User: What chemical problem does this site on a putative bacterial Rrf2 family DNA-binding protein pose for a 72-residue minibinder?

Target: MRLEITQRADLAVRALVVLHRAPTRLKSVDLAAALGTTAGFVPQVMGPLVREGWVRSVPGPTGGYEPVRDIDALNVLDVVEAVDGPTDSGRCVVADRPCAATEPCALHVAWGRARRELVTSLKTMSVGALAVTT

Starting binder: SSASSFSREFLRELLKATPRISRIFQEELEKLDRDDDGGGDDDDRNRRAFRRVLRILDKQMRRYRKKLELLN

Structure prediction before any mutation:
Amino acid sequence: MRLEITQRADLAVRALVVLHRAPTRLKSVDLAAALGTTAGFVPQVMGPLVREGWVRSVPGPTGGYEPVRDIDALNVLDVVEAVDGPTDSGRCVVADRPCAATEPCALHVAWGRARRELVTSLKTMSVGALAVTT
Amino acid sequence: SSASSFSREFLRELLKATPRISRIFQEELEKLDRDDDGGGDDDDRNRRAFRRVLRILDKQMRRYRKKLELLN
Repeated sequence: MRLEITQRADLAVRALVVLHRAPTRLKSVDLAAALGTTAGFVPQVMGPLVREGWVRSVPGPTGGYEPVRDIDALNVLDVVEAVDGPTDSGRCVVADRPCAATEPCALHVAWGRARRELVTSLKTMSVGALAVTT
Repeated sequence: SSASSFSREFLRELLKATPRISRIFQEELEKLDRDDDGGGDDDDRNRRAFRRVLRILDKQMRRYRKKLELLN
């Protein structure tokens, strides 16, 4: 059950908002200052975002992190799942056993419905929307 | 302060969504009760699993409300 946002996922959403607003790419130290965390922790926050192709890491003295085009439409849930893993992990979250791909358990099906409801409720919470309102 | 604004809006949306999510699991529990033909251990296990999820969601709602109060 992964409806609660972790600190790492919270930092990731906030990092995307900060980068969306920034006129230039940001180094780890500047991003850490904006997020209220340490420069050493920033790569752990940004790694999943780079892997997903939402953020580009540019090496060198003029380098840093920058958003890839069109991140403003990213939904908060998409970011949370990239950082903390999917809310549906292919295991029955209560029974703690694998669900068969062709015969998912009733709890797995109900969780799929729950995820769609959560996405619907959060659809207005995009990176772009948060960048304007915060 | 702006970090607080994001956390408040996110928690408000979670509080709106959580009762709807709870209803999905409540519906599945009610379905098990209607369709129960004396099906035994598997149905009992599923009922316990759905009840556990409902308890977890209720605890999460209380935590979200408390966090929202602390953010003011």

Advisor: The largely helical surface mixes hydrophobic side chains with charged ones, so a binder must cover the former without stranding the latter away from water or a partner. All structures and binding changes here come from computer prediction, not measurement.

User: The E28L/I56F variant and the starting design are predicted to bind about equally. True or false?

Advisor: False; the variant is predicted to bind worse and cannot be placed reliably. Leucine cannot make binder Glu28's salt bridge to target Arg113, a plausible cause, though I56F also enlarges a residue that had no stable contact. The start remains the incumbent, our best so far.

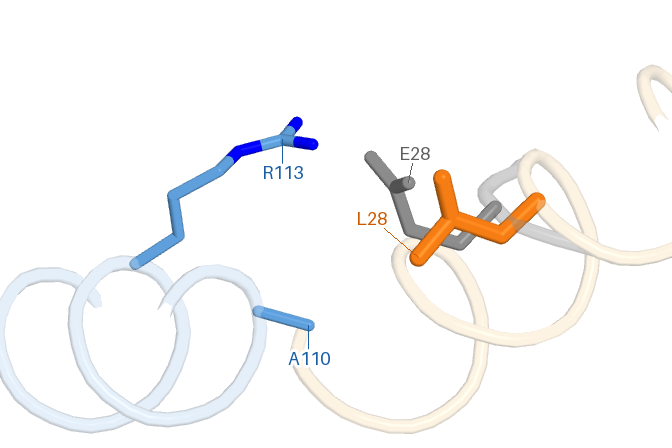
E28L near target Ala110 and Arg113, overlaid on the earlier pose, with the old side chain gray, the new orange and target residues blue. Only one of the repeated predictions is pictured each time, with dashes for its possible hydrogen bonds; the description keeps to bonds found in a majority of the models.

User: Tell me if E13K/I24L/F25T/K67E compromises binding.

Advisor: Yes, severely, in the prediction, and no dependable pose emerges. Binder Phe25, in the first helix, lay against target Leu107, Ala110, Trp111 and Ala114, a patch threonine is probably too small to cover. K67E also reverses the charge that paired with target Glu4.

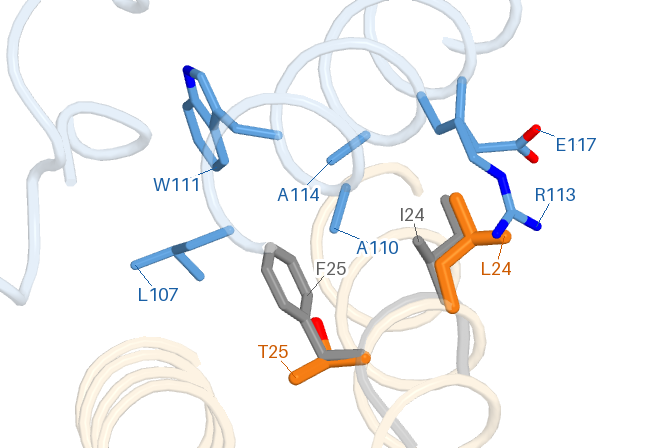
I24L and F25T near target Leu107, Trp111 and Ala114, overlaid on the earlier pose.

User: Is binding worse or better with F25E/A49Q/R63D/K67Y?

Advisor: Predicted binding is far worse, with the placement uncertain. F25E brings a charge to that hydrophobic patch, while binder Arg63 and Lys67, in the second helix, surrender salt bridges to target Glu4. Either could hurt.

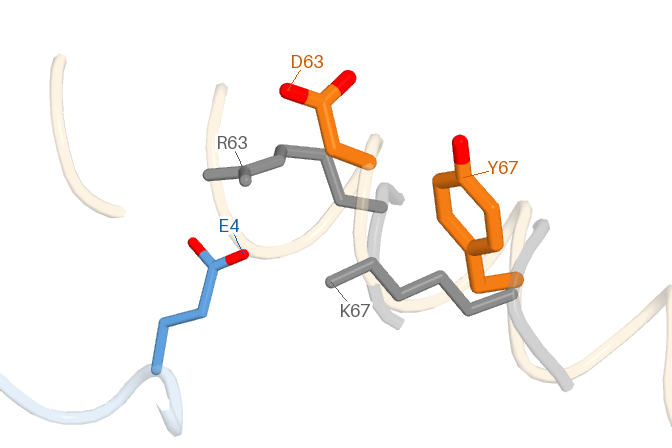
K67Y and R63D near target Glu4, overlaid on the earlier pose.

User: Evaluate the effect of S2N/E27Y on affinity.

Advisor: Predicted affinity barely changes, so the incumbent stays. Binder Ser2 only grazed target Thr134, and Glu27 bridged to target Arg113; neither replacement holds a contact. That bridge looks dispensable here, though a new hydrogen bond from binder Ser7 to target Asp10 may compensate.

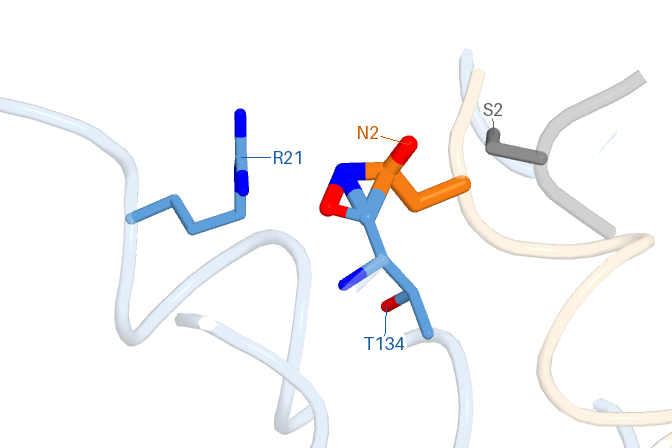
S2N near target Arg21 and Thr134.

User: F6R/A17M and the incumbent are predicted to bind about equally. True or false?

Advisor: False; the variant is predicted to bind far better and becomes the incumbent. Binder Ala17 hardly reached target Ser121, whereas methionine packs against it and Leu118, plausibly filling a gap. The pose shifts: binder Phe6 lay on target Val13, Arg14, Met125 and Leu130, but Arg6 rests on Arg21 and Ala131, and binder Phe10 takes over target Val13 and Arg14. Neither mutation earns the credit alone.

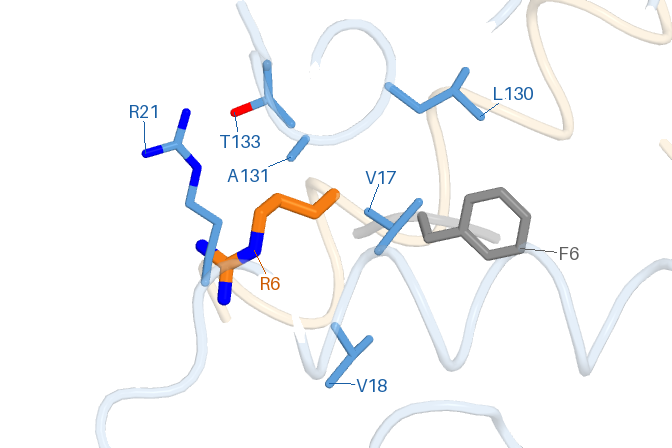
F6R near target Arg21, Leu130 and Ala131, with the old binder overlaid on the new pose.

User: Does L11K/E28V compromise binding?

Advisor: Yes, predicted binding falls sharply, leaving no trustworthy pose. Binder Leu11 merely brushed target Asp10, while Glu28 again gives up its bridge to target Arg113, strengthening the suspicion that this charge matters.

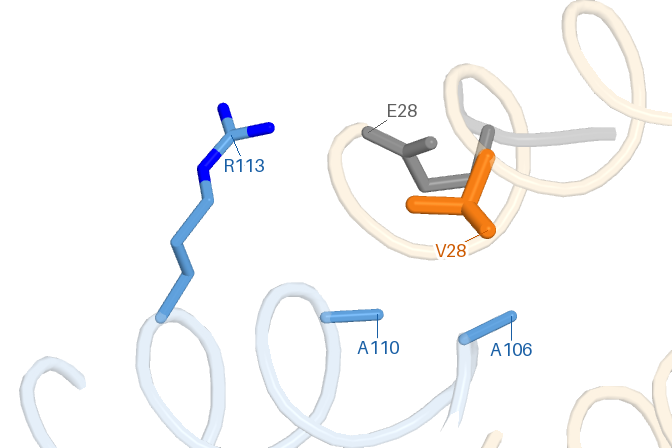
E28V near target Ala110 and Arg113.

User: Is binding worse or better with I24Q/K67M?

Advisor: Much worse, by prediction, and the pose is unresolved. Binder Ile24 sat against target Ala110, Arg113 and Ala114, where a polar amide may fit poorly. Methionine also removes binder Lys67's salt bridge, which in the shifted pose goes to target Asp10.

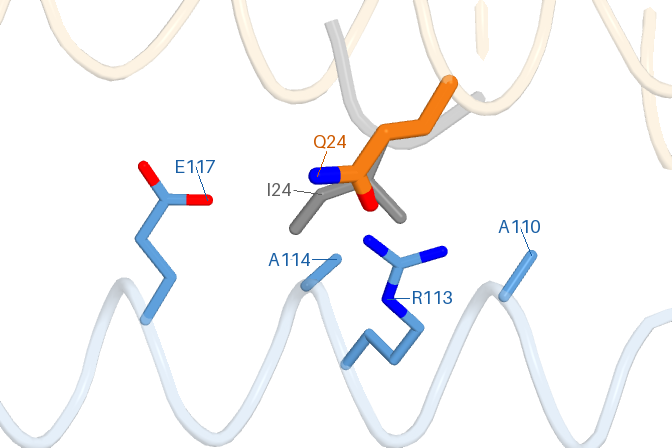
I24Q near target Ala110, Arg113 and Ala114.

User: Evaluate R6W/I21H.

Advisor: Predicted affinity drops steeply. Binder Trp6 moves from arginine's spot by target Arg21 and Ala131 to Arg14 and Val17, and binder Phe10 loses target Leu130. Binder His21 keeps isoleucine's contacts and adds target Ala114, but its polar ring may suit target Leu118 less well.

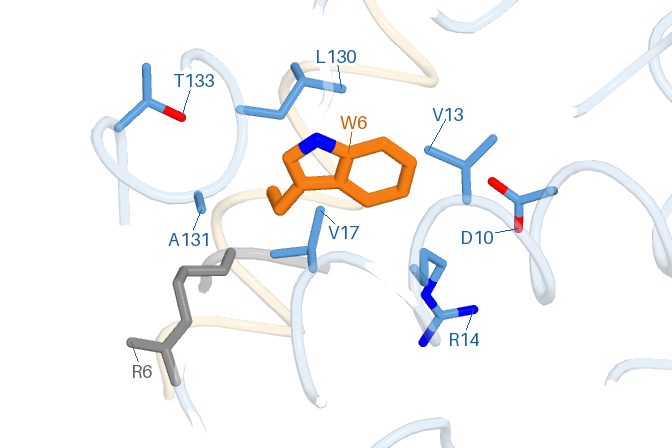
R6W near target Arg14, Val17 and Ala131.

User: R6K/F10P and the incumbent are predicted to bind about equally. True or false?

Advisor: False; the variant is predicted to bind far worse, without a reliable pose. R6K conserves charge, so F10P is the likelier cause. Proline disrupts helices and removes a ring that touched target Val13, Arg14, Val76, Met125 and Leu130.

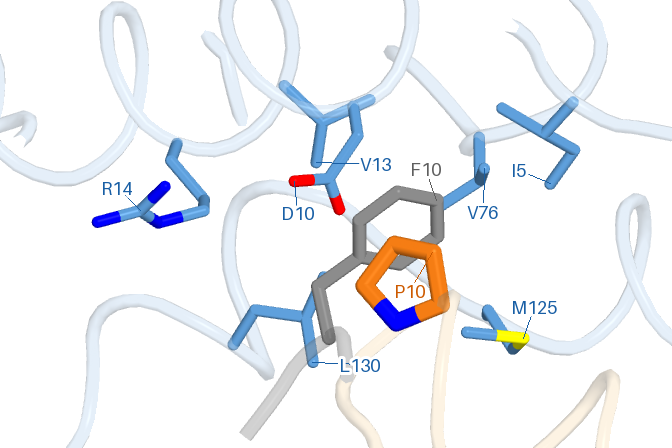
F10P near target Val13, Val76, Met125 and Leu130.

User: Tell me if S7D/I24P/E28G/L57W compromises binding.

Advisor: Yes, heavily, in the prediction, although binder Asp7 gains a salt bridge to target Arg14 and Trp57 packs against target Leu3. Binder Pro24 retains isoleucine's contacts, but proline and glycine probably destabilize the first helix, and Gly28 loses target Arg113.

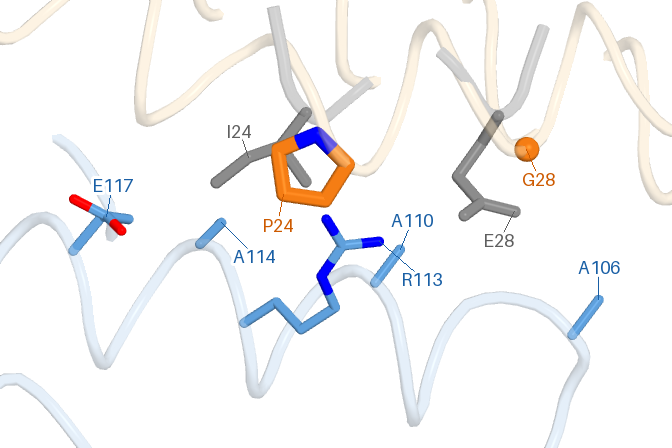
I24P and E28G near target Ala110, Arg113 and Ala114.

User: Is binding worse or better with I21F/N46R/R52V/Y64I?

Advisor: Far worse, as modelled. Binder Phe21 keeps target Leu118 but trades Glu117 for Ala114, which binder Phe25 loses, perhaps through crowding. R52V forfeits packing on target Val94, while binder positions 46 and 64 had little contact to lose.

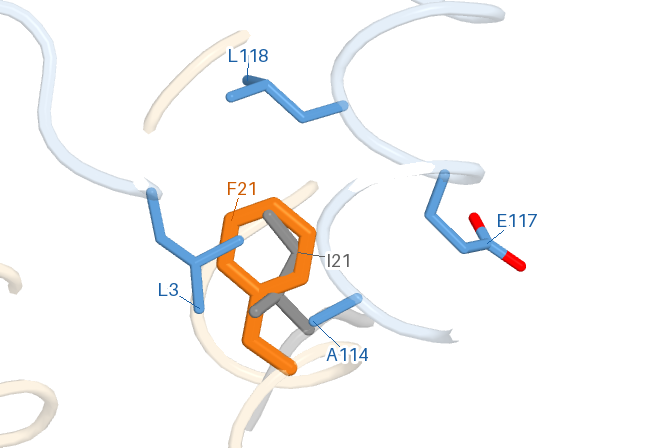
I21F near target Ala114, Glu117 and Leu118.

User: Evaluate R6E/I24M.

Advisor: Predicted affinity decreases greatly, and no clear pose results. Glutamate might seem suited to target Arg21, where binder Arg6 packed, so charge alone doesn't explain this. Flexible methionine may fit target Ala110 and Ala114 less snugly than binder Ile24 did.

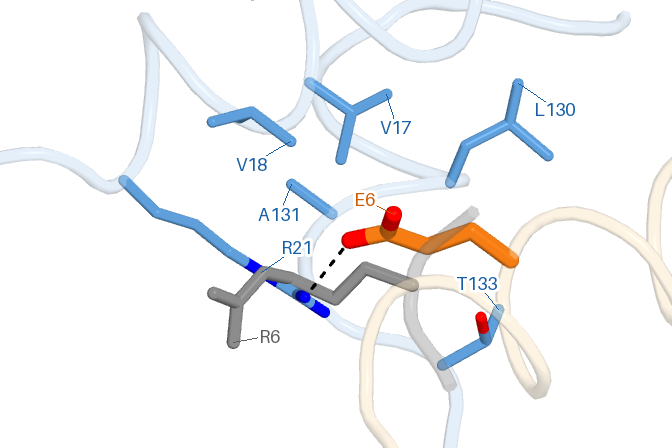
R6E near target Arg21 and Ala131.

User: A3I/A49G and the incumbent are predicted to bind about equally. True or false?

Advisor: True, so the incumbent stays. Binder Ile3 packs against target Val18, which alanine only skimmed, while Gly49 loosens alanine's contact with target Leu107. The changes may be minor or may cancel.

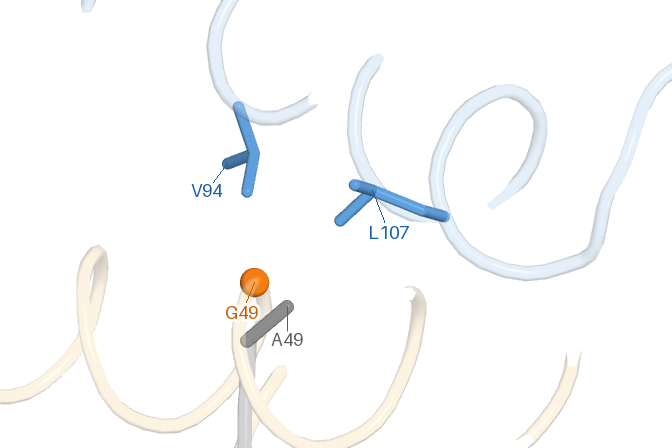
A49G near target Val94 and Leu107.

User: Does F10W/E27K compromise binding?

Advisor: Yes, predicted binding is much weaker. Binder Trp10 keeps most of phenylalanine's contacts and hydrogen-bonds to target Asp10, but loses Leu130, so it may be too bulky. Binder Lys27 drops the bridge to target Arg113 and, unlike the tolerated tyrosine, could repel it.

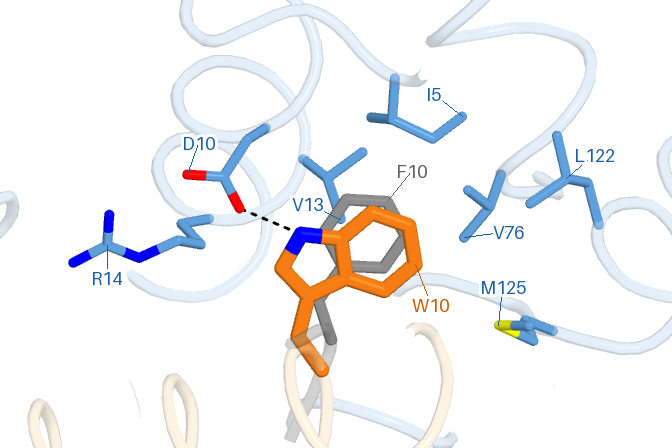
F10W near target Asp10, Val13 and Val76.

User: Is binding worse or better with S7R/E9R/E13F/I56H?

Advisor: Better, by prediction, making this the incumbent. Binder Glu13 touched only target Met125; phenylalanine also covers Ser121 and Leu122, plausibly a better hydrophobic match. Binder Arg7 adds a salt bridge to target Asp10 despite nearby Arg14, and Arg9 keeps target Leu130. Binder His56 hydrogen-bonds to target Glu4, which isoleucine scarcely touched. Their separate contributions are unknown.

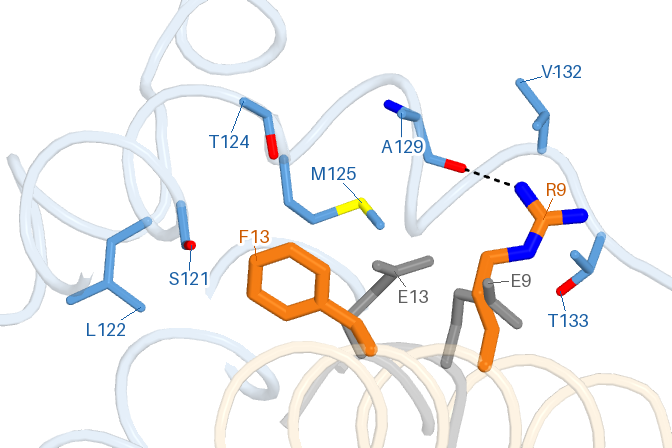
E9R and E13F near target Ser121, Leu122 and Met125.

User: Evaluate R7K/F13E/I24K/E28K.

Advisor: Predicted affinity falls sharply, and the placement becomes uncertain. F13E removes the ring from target Leu122 and Met125. Lysines replace binder Ile24 and Glu28 beside target Arg113, probably turning packing and attraction into repulsion.

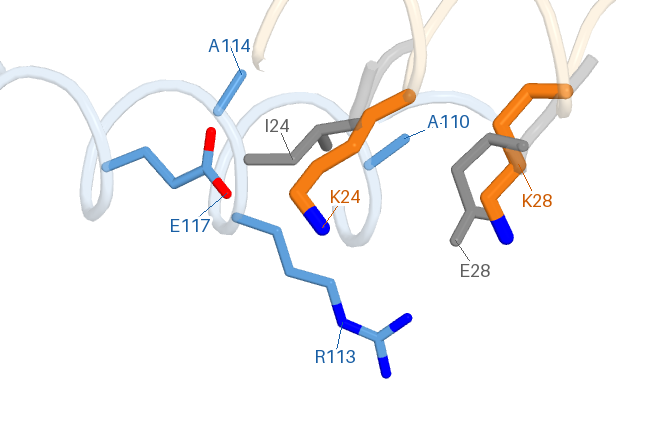
I24K and E28K near target Arg113 and Glu117.

User: F13Y/I21L/E28G/Q60R and the incumbent are predicted to bind about equally. True or false?

Advisor: False; the variant is predicted to bind far worse. Binder Tyr13 hydrogen-bonds to target Thr124 and the Ser121 backbone, and Arg60 bridges to target Glu4. However, Tyr13 loses target Leu122, binder Leu21 loses target Leu3 and Leu118, and Gly28 loses target Arg113. Those losses apparently outweigh the polar gains.

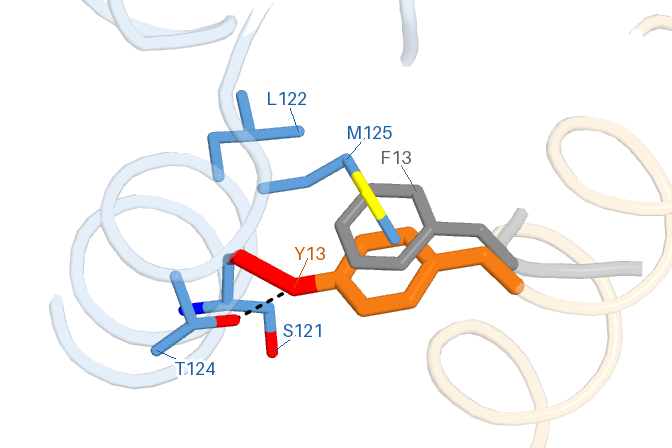
F13Y near target Ser121, Leu122 and Thr124.

User: Which design is best overall, and what does this target want?

Advisor: The best carries F6R, S7R, E9R, E13F, A17M and I56H. It has a confidently modelled interface and is predicted to bind far better than the start.

Final binder: SSASSRRRRFLRFLLKMTPRISRIFQEELEKLDRDDDGGGDDDDRNRRAFRRVLRHLDKQMRRYRKKLELLN

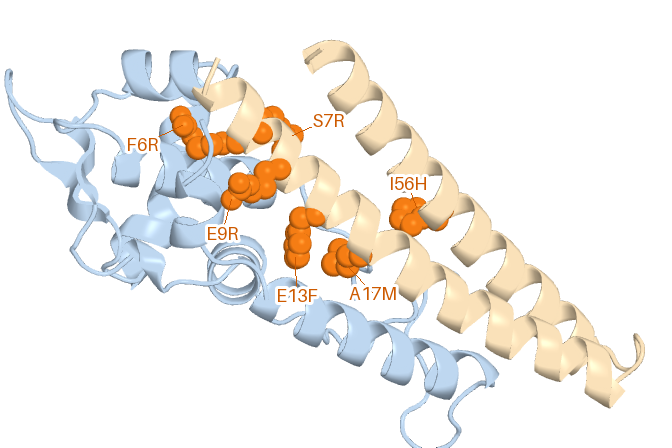
The final complex, with the target pale blue, the binder pale orange and side chains changed from the start as orange spheres.

The predictions favor a hydrophobic stripe along the binder's first helix: Phe10 against target Val13, Val76 and Leu130; Phe13 and Met17 around target Leu122; Ile21 on target Leu118; Ile24 on target Ala114; and Phe25 on target Trp111. Binder Phe50 adds cover for target Leu107 from the second helix.

At the edges, they favor binder Glu28 opposite target Arg113, Arg20 opposite target Glu117, Arg7 opposite target Asp10, and His56 bonding to target Glu4. Binder Arg6 is worth keeping, though its contacts don't explain why.

They disfavor proline or glycine in the first helix, positive charge facing target Arg113, and polar or bulkier replacements in the stripe. Every variant altering binder Ile24 or Glu28 is predicted to bind worse, but mutations always come in groups, so each single-position preference remains an inference.